# Mutating a nanobody against a topoisomerase zinc finger protein

## Starting design

The starting design was a nanobody (VHH) modelled against a DNA topoisomerase type IA zinc finger domain-containing protein from Litoribacter ruber, possibly just one domain of it. All structures and outcomes here are computer predictions, untested by experiment.

Target sequence: MKEIEVKDKQQYLRKNHPFGRKLGLEERKKCIHCDLVFLAGDYKVFKDRNGDEYICCPNAPECEGTVIDWVDVEG

Starting nanobody: QVQLVESGGGLVQAGGSLTLSCVASGRTLEDLVMGWFRQAPGKEREFVAAIIWSMGRTNYADSVKGRFTISRDDAKNTVYLQMNSLKPEETAVYYCAAADGESFRRAGGPEIYWGQGTQVTVSS

This is the structural model for those sequences.
Amino acid sequence: MKEIEVKDKQQYLRKNHPFGRKLGLEERKKCIHCDLVFLAGDYKVFKDRNGDEYICCPNAPECEGTVIDWVDVEG
Amino acid sequence: QVQLVESGGGLVQAGGSLTLSCVASGRTLEDLVMGWFRQAPGKEREFVAAIIWSMGRTNYADSVKGRFTISRDDAKNTVYLQMNSLKPEETAVYYCAAADGESFRRAGGPEIYWGQGTQVTVSS
Repeated sequence: MKEIEVKDKQQYLRKNHPFGRKLGLEERKKCIHCDLVFLAGDYKVFKDRNGDEYICCPNAPECEGTVIDWVDVEG
Repeated sequence: QVQLVESGGGLVQAGGSLTLSCVASGRTLEDLVMGWFRQAPGKEREFVAAIIWSMGRTNYADSVKGRFTISRDDAKNTVYLQMNSLKPEETAVYYCAAADGESFRRAGGPEIYWGQGTQVTVSS
């Protein structure tokens, strides 16, 4: 997998969320895999050998979490 | 190929509760992500909740957290959505949805199998 840059991260996130959710970049999330608390806008995008893209945790590639693994932050 | 049949919709007073059911057939559910979406008149279909079948891990839209619970029954190949403290703005057609779990992690998402929908009406 290779990390790629996205020009408009808000538009990309809105268009490409696998659940169709409309997340704002300023929403605080926690990755259930690594427990990192982050702003949604800090996500990374990776592309695999087939050209498929994945919206990933900021700790990627070390963390395997993707956008469906993000939960709300308590408090 | 997966076929999804929803049930449990109806009319309920604001503050009330409903349980939706979705029975899946056509393939093993082992690798599926199943969930619920809803579409109010004149609005885009929006995510409500999902469960990764093999792990039992759940995901919820922010607007329903603490009020809605998604669950599964392996013996019946059934996913449930328990909806508590319902609000009038949650009036919508609720759709059961399923997709392959690995493909569901892809940006843009996989092909999603949809049920025909069940109407939920929350009166004030």

Numbering is sequential along each chain and follows no antibody scheme.

The nanobody gathered V33, F47, A50, N59 and F104 around target loop residue F19. Beside that cluster, target R21 hydrogen-bonded to binder N59 and the Y60 backbone and formed a salt bridge with binder D62. Binder R57 and R105 both paired with target D69, on a short helix, while CDR3 residues R106 and A107 lay along the target's D52–I55 strand.

Each trial was compared with the parent sequence, the best design up to that point.

## Trial 1: G108K

The G108K variant was evaluated, and the predicted verdict was detrimental. The backbone of G108, in CDR3, had hydrogen-bonded to that of target N16. With lysine, no reliable binding pose emerged. The loop may have needed glycine's small size or backbone freedom.

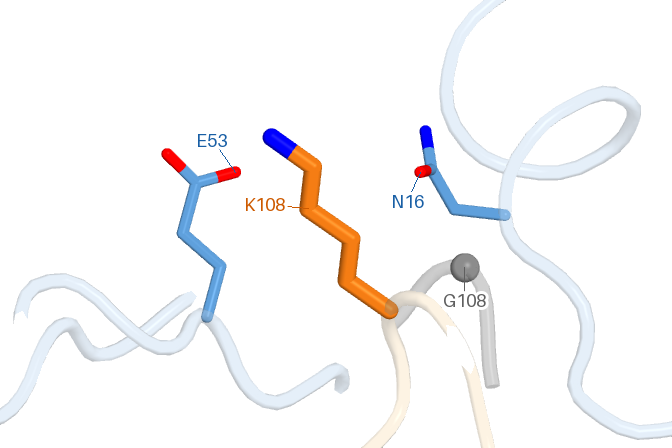
G108K near target N16 and E53, with the old side chain in gray, the new one in orange and target residues in blue. Each close-up shows one of several predicted models, with close polar atoms joined by dashes; the discussion ignores those that don't recur across predictions.

## Trial 2: R105I

The R105I variant was dropped, as it was predicted to bind worse. In CDR3, R105 had rested against target Y54 and I68, hydrogen-bonded to T66 and paired with D69. The mutant could not be placed confidently, perhaps because short, branched isoleucine offered neither the reach nor the positive charge.

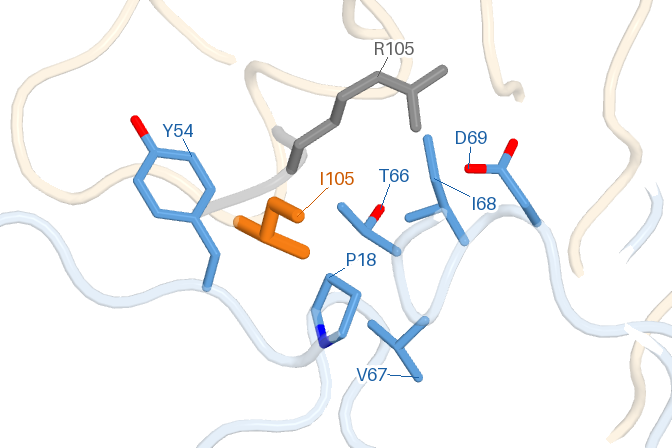
R105I with target Y54, T66, I68 and D69.

## Trial 3: I52T and G108L

I52T with G108L was flagged for a predicted affinity loss. Binder I52, in CDR2, had only grazed target I68, while G108 had bonded to the target N16 backbone. The modelled pose became uncertain. This echoed G108K, although the threonine may have contributed.

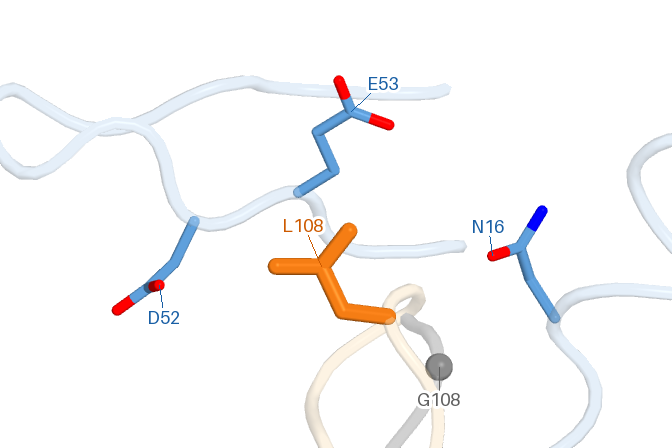
G108L with target N16, D52 and E53.

## Trial 4: R106H and G108S

The verdict on R106H with G108S was a predicted detriment. R106 had lain against target D52 and Y54, forming a salt bridge with D52 that shorter, mostly neutral histidine would struggle to keep. Serine replaced the glycine beside target N16. No dependable pose resulted, and the two effects could not be separated.

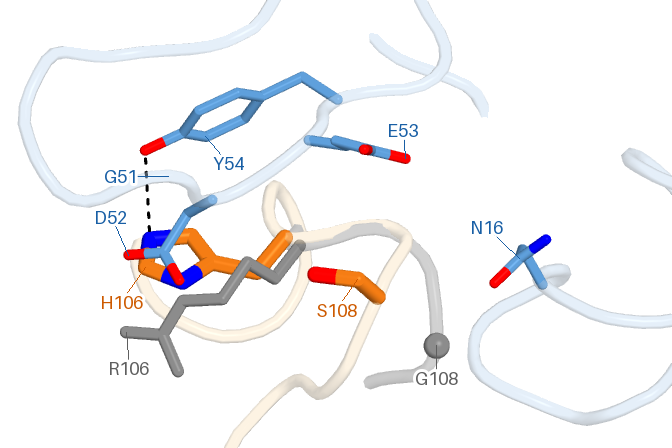
R106H and G108S with target N16, D52, E53 and Y54.

## Trial 5: A107V

The A107V variant was a keeper, predicted to bind better, and became the parent sequence. A107 had contacted target E53 and I55, with a backbone hydrogen bond to E53. Valine kept these and also reached target Y12, N16 and Y54, probably filling spare room between helix and strand. Binder G108 lost its bond to target N16, so that bond alone seemed an unlikely explanation for the earlier preference for glycine.

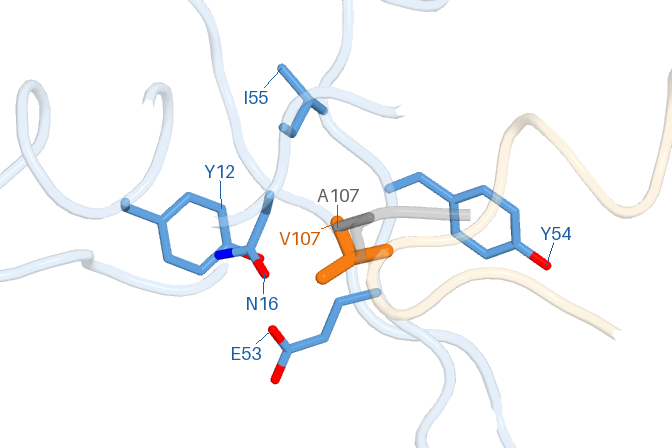
A107V with target Y12, N16, E53, Y54 and I55.

## Trial 6: F104L

F104L was flagged for a predicted affinity gain and carried forward. In the parent sequence, this CDR3 phenylalanine touched target P18, F19 and I68. Leucine retained P18 and F19, and binder R57 regained its salt bridge with target D69. A smaller hydrophobic residue may have fitted more comfortably, though the contacts did not establish why.

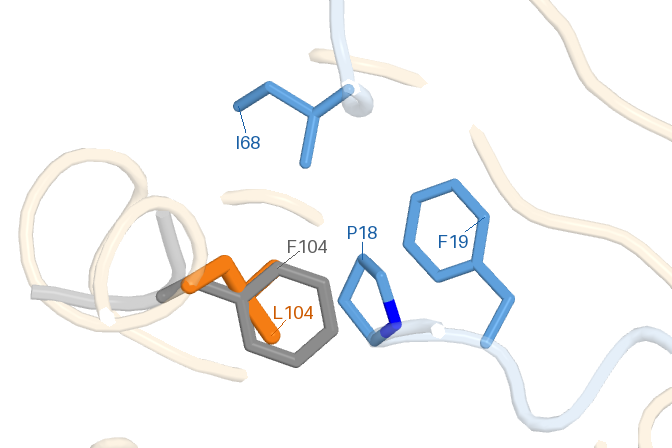
F104L with target P18, F19 and I68.

## Trial 7: N59R and R105Q

The N59R and R105Q pair was assessed as strongly detrimental to predicted binding. N59, in CDR2, had touched target F19 and hydrogen-bonded to R21, while R105 had bonded to target T66 and D69. The variant had no convincing pose. Arginine at 59 could have repelled target R21, and glutamine removed the charge facing D69; either might have been responsible.

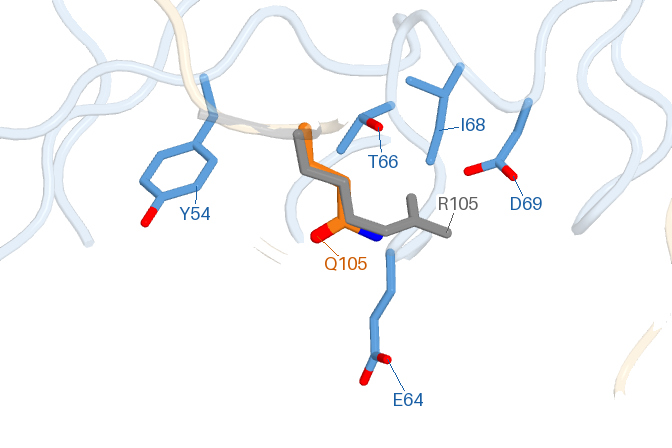
R105Q with target Y54, T66, I68 and D69.

## Trial 8: R57P and G101A

The R57P and G101A variant was kept as the parent sequence, with better predicted binding. In CDR2, proline retained arginine's contact with target I32 but gave up V71 and the D69 salt bridge. In CDR3, A101 only brushed target I68, as glycine had. Elsewhere, binder I52 met target I68, binder M55 met target H33, and binder N59 bonded to the target W70 backbone. Both mutations restrict backbone motion and may have steadied the loops, but neither was tested alone.

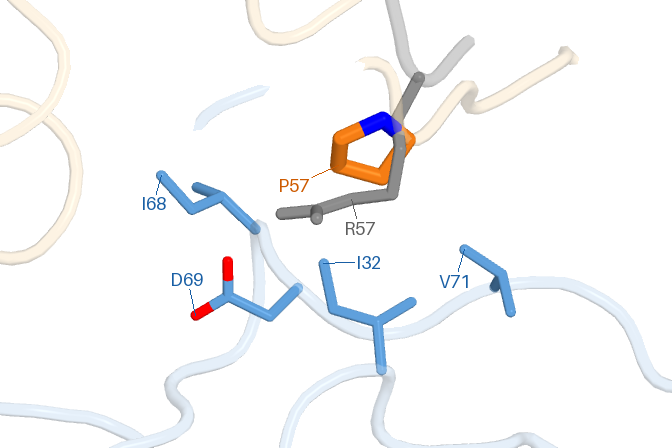
R57P with target I32, I68, D69 and V71.

## Trial 9: A101Y

A101Y earned a flag for a predicted affinity gain and joined the parent sequence. Where alanine had scarcely reached target I68, tyrosine packed against it and hydrogen-bonded to target H33 and D69. A ring tipped with a hydroxyl appeared to suit this partly hydrophobic, partly polar patch. Binder R105 also gained a bond to the target E64 backbone, while the new I52 and N59 contacts from trial 8 disappeared.

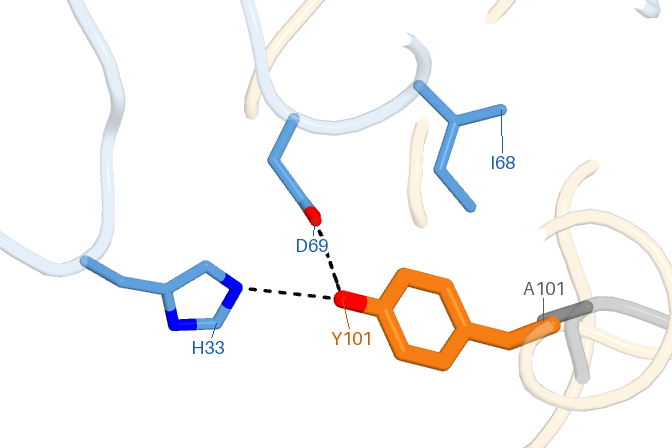
A101Y with target H33, I68 and D69.

## Trial 10: R105K and I112F

R105K with I112F was judged beneficial in the prediction, and both were carried forward. Lysine kept arginine's charge and its contacts with target Y54 and T66, but lost the bond to the E64 backbone. In CDR3, I112 had made no consistent contact, whereas phenylalanine reached target F19. That added aromatic packing was a plausible source of the gain, though this trial did not isolate it.

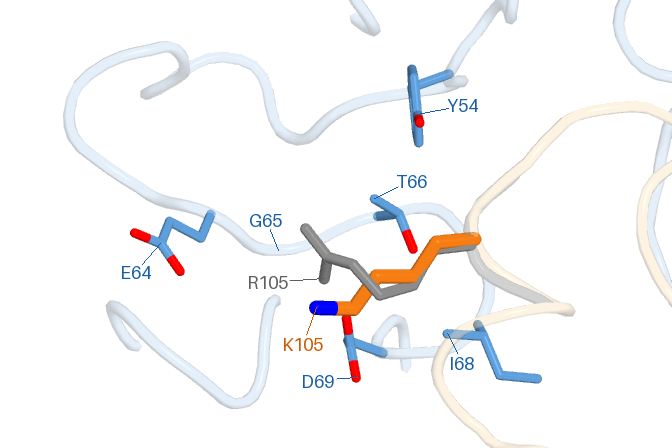
R105K with target Y54, E64, T66 and D69.

## Trial 11: Y101D

The Y101D variant was discarded, with weaker binding predicted. Tyrosine's hydrogen bonds to target H33 and D69 vanished, and aspartate hardly reached I68. It was probably too short, and its negative charge was a poor match for D69. Small packing gains by binder K105 and V107 did not compensate.

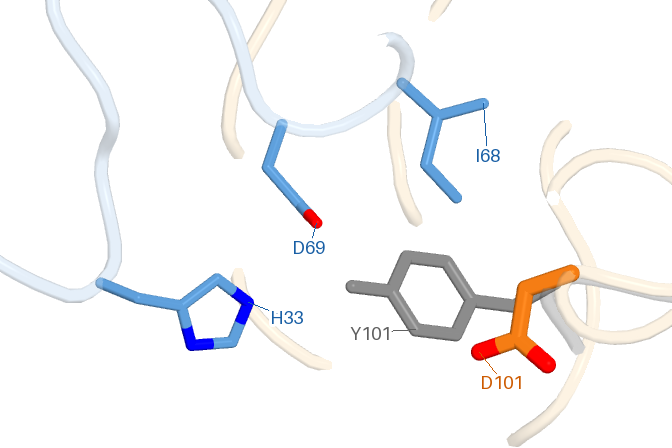
Y101D with target H33, I68 and D69.

## Trial 12: K105R

K105R was flagged as a likely no-op for predicted affinity, and lysine stayed. Arginine touched the same target residues, Y54 and T66, and restored the bond to the E64 backbone without evident benefit. Either long, positive side chain appeared to serve, which pointed to I112F as the source of the gain in trial 10.

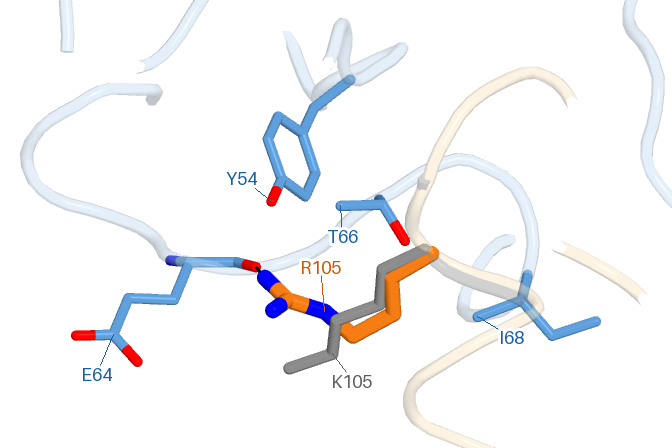
K105R with target Y54, E64 and T66.

## Trial 13: V33L and Y101W

The predicted verdict on V33L with Y101W was severely detrimental, and neither was retained. In CDR1, leucine touched target F19 as valine had. Tryptophan lost tyrosine's bonds to target H33 and D69 and only skimmed I68. The missing hydroxyl and crowding at F19 were both plausible causes.

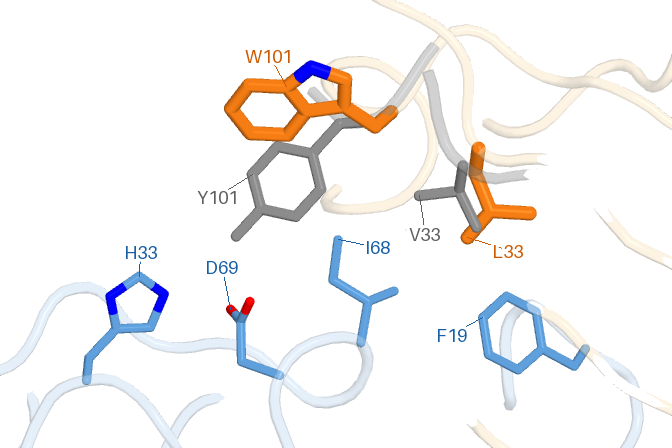
Y101W and V33L with target F19, H33, I68 and D69.

## Trial 14: T58S

The T58S variant showed neither gain nor loss in predicted binding and was set aside. This CDR2 threonine had made only glancing contact with target V71, while serine hydrogen-bonded to the target I68 backbone. Binder M55 gained contact with target H33, but P57 lost target I32, so the changes may have cancelled.

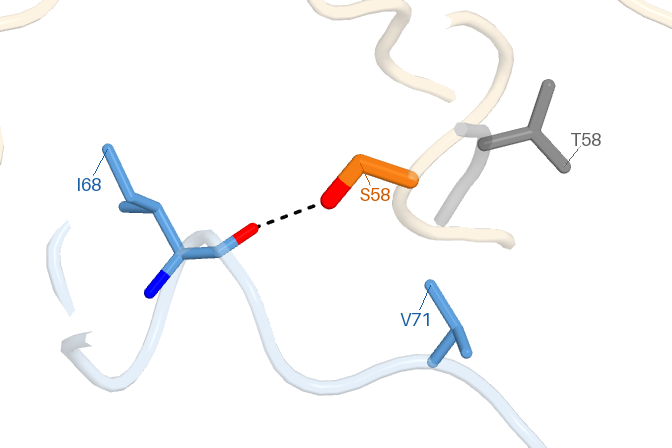
T58S with target I68 and V71.

## Trial 15: Y101R and L104E

Y101R with L104E drew a flag for little change in predicted affinity, so the parent sequence stood. Arginine kept contact with target I68 and replaced tyrosine's hydrogen bonds with a salt bridge to D69. Glutamate lost leucine's packing on target F19 and I68. Binder F37 and V33 picked up those two residues respectively, while binder D62 lost its salt bridge to target R21. The rearrangement may have balanced gains against losses, leaving each mutation's own effect unknown.

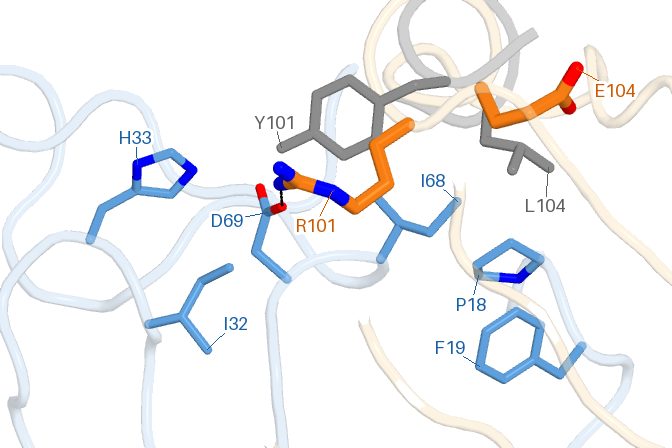
Y101R and L104E with target F19, H33, I68 and D69.

## Trial 16: P57I and Y101A

P57I with Y101A was evaluated as detrimental to predicted binding and rejected. Isoleucine touched target I32 just as proline had. Alanine surrendered the bonds to target H33 and D69 and most of the I68 contact. Since this reversed the gain of trial 9, Y101A was the likelier cause.

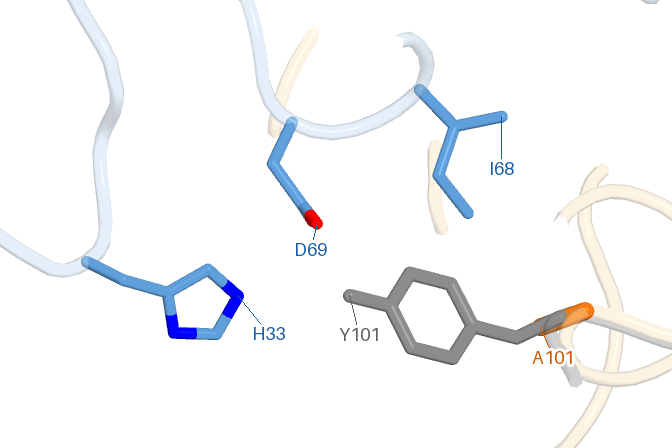
Y101A with target H33, I68 and D69.

## Trial 17: V33Y

The V33Y variant was dropped, with far worse binding predicted. Tyrosine still touched target F19, as valine had, but binder A50 and N59 both lost contact with it. The bulky ring probably displaced F19 from its pocket, consistent with the poor result when V33L was present.

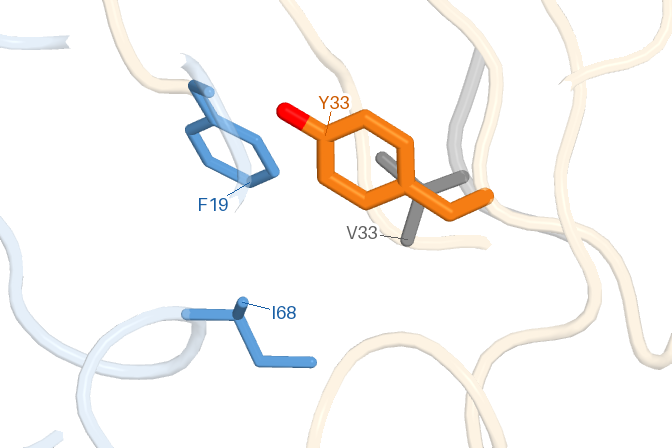
V33Y with target F19 and I68.

## Trial 18: P57T

P57T was flagged as making little difference to predicted affinity, and proline remained. Both residues packed against target I32. That contact apparently sufficed, suggesting that proline's rigidity was not essential.

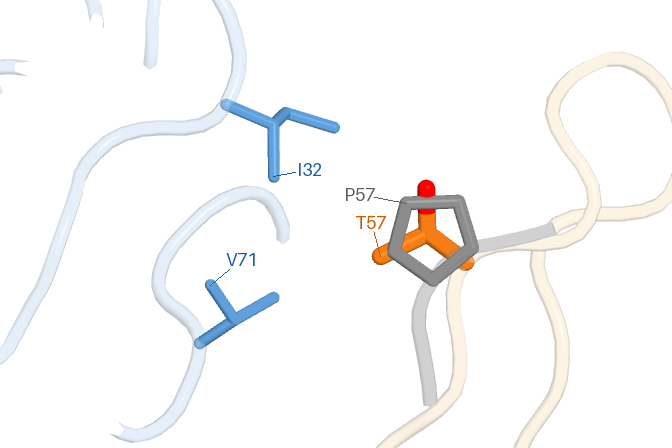
P57T with target I32 and V71.

## The best design

The best design came from trial 10 and carried R57P, G101Y, F104L, R105K, A107V and I112F. It was predicted to bind far better than the starting design, with a confidently modelled interface.

Final nanobody: QVQLVESGGGLVQAGGSLTLSCVASGRTLEDLVMGWFRQAPGKEREFVAAIIWSMGPTNYADSVKGRFTISRDDAKNTVYLQMNSLKPEETAVYYCAAADYESLKRVGGPEFYWGQGTQVTVSS

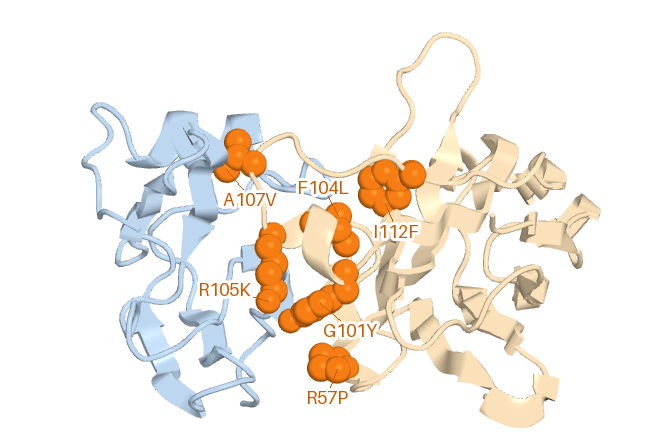
The final complex, with the target in pale blue, the binder in pale orange and side chains that differ from the start as orange spheres.

## What this target wants from a binder

The predictions favored a close-fitting, largely hydrophobic pocket for target F19, built from binder V33, F47, A50, N59, L104 and F112. Valine suited position 33, leucine outperformed phenylalanine at 104, and phenylalanine at 112 probably helped. Binder N59, Y60 and D62 held neighboring target R21 through polar contacts.

At binder 101, the models favored a side chain able to pack on target I68 and bond to D69. Tyrosine had the clearest support, with arginine a possible alternative. Position 105 suited lysine or arginine against target Y54 and T66, and valine at 107 fitted against the target strand while preserving the backbone bond to E53. Proline or threonine served at 57, beside target I32.

The predictions argued against enlarging binder V33, placing alanine or aspartate at 101, removing the positive charge at 105, or replacing G108. W101, R59 and H106 also warranted caution, although each appeared only alongside another mutation.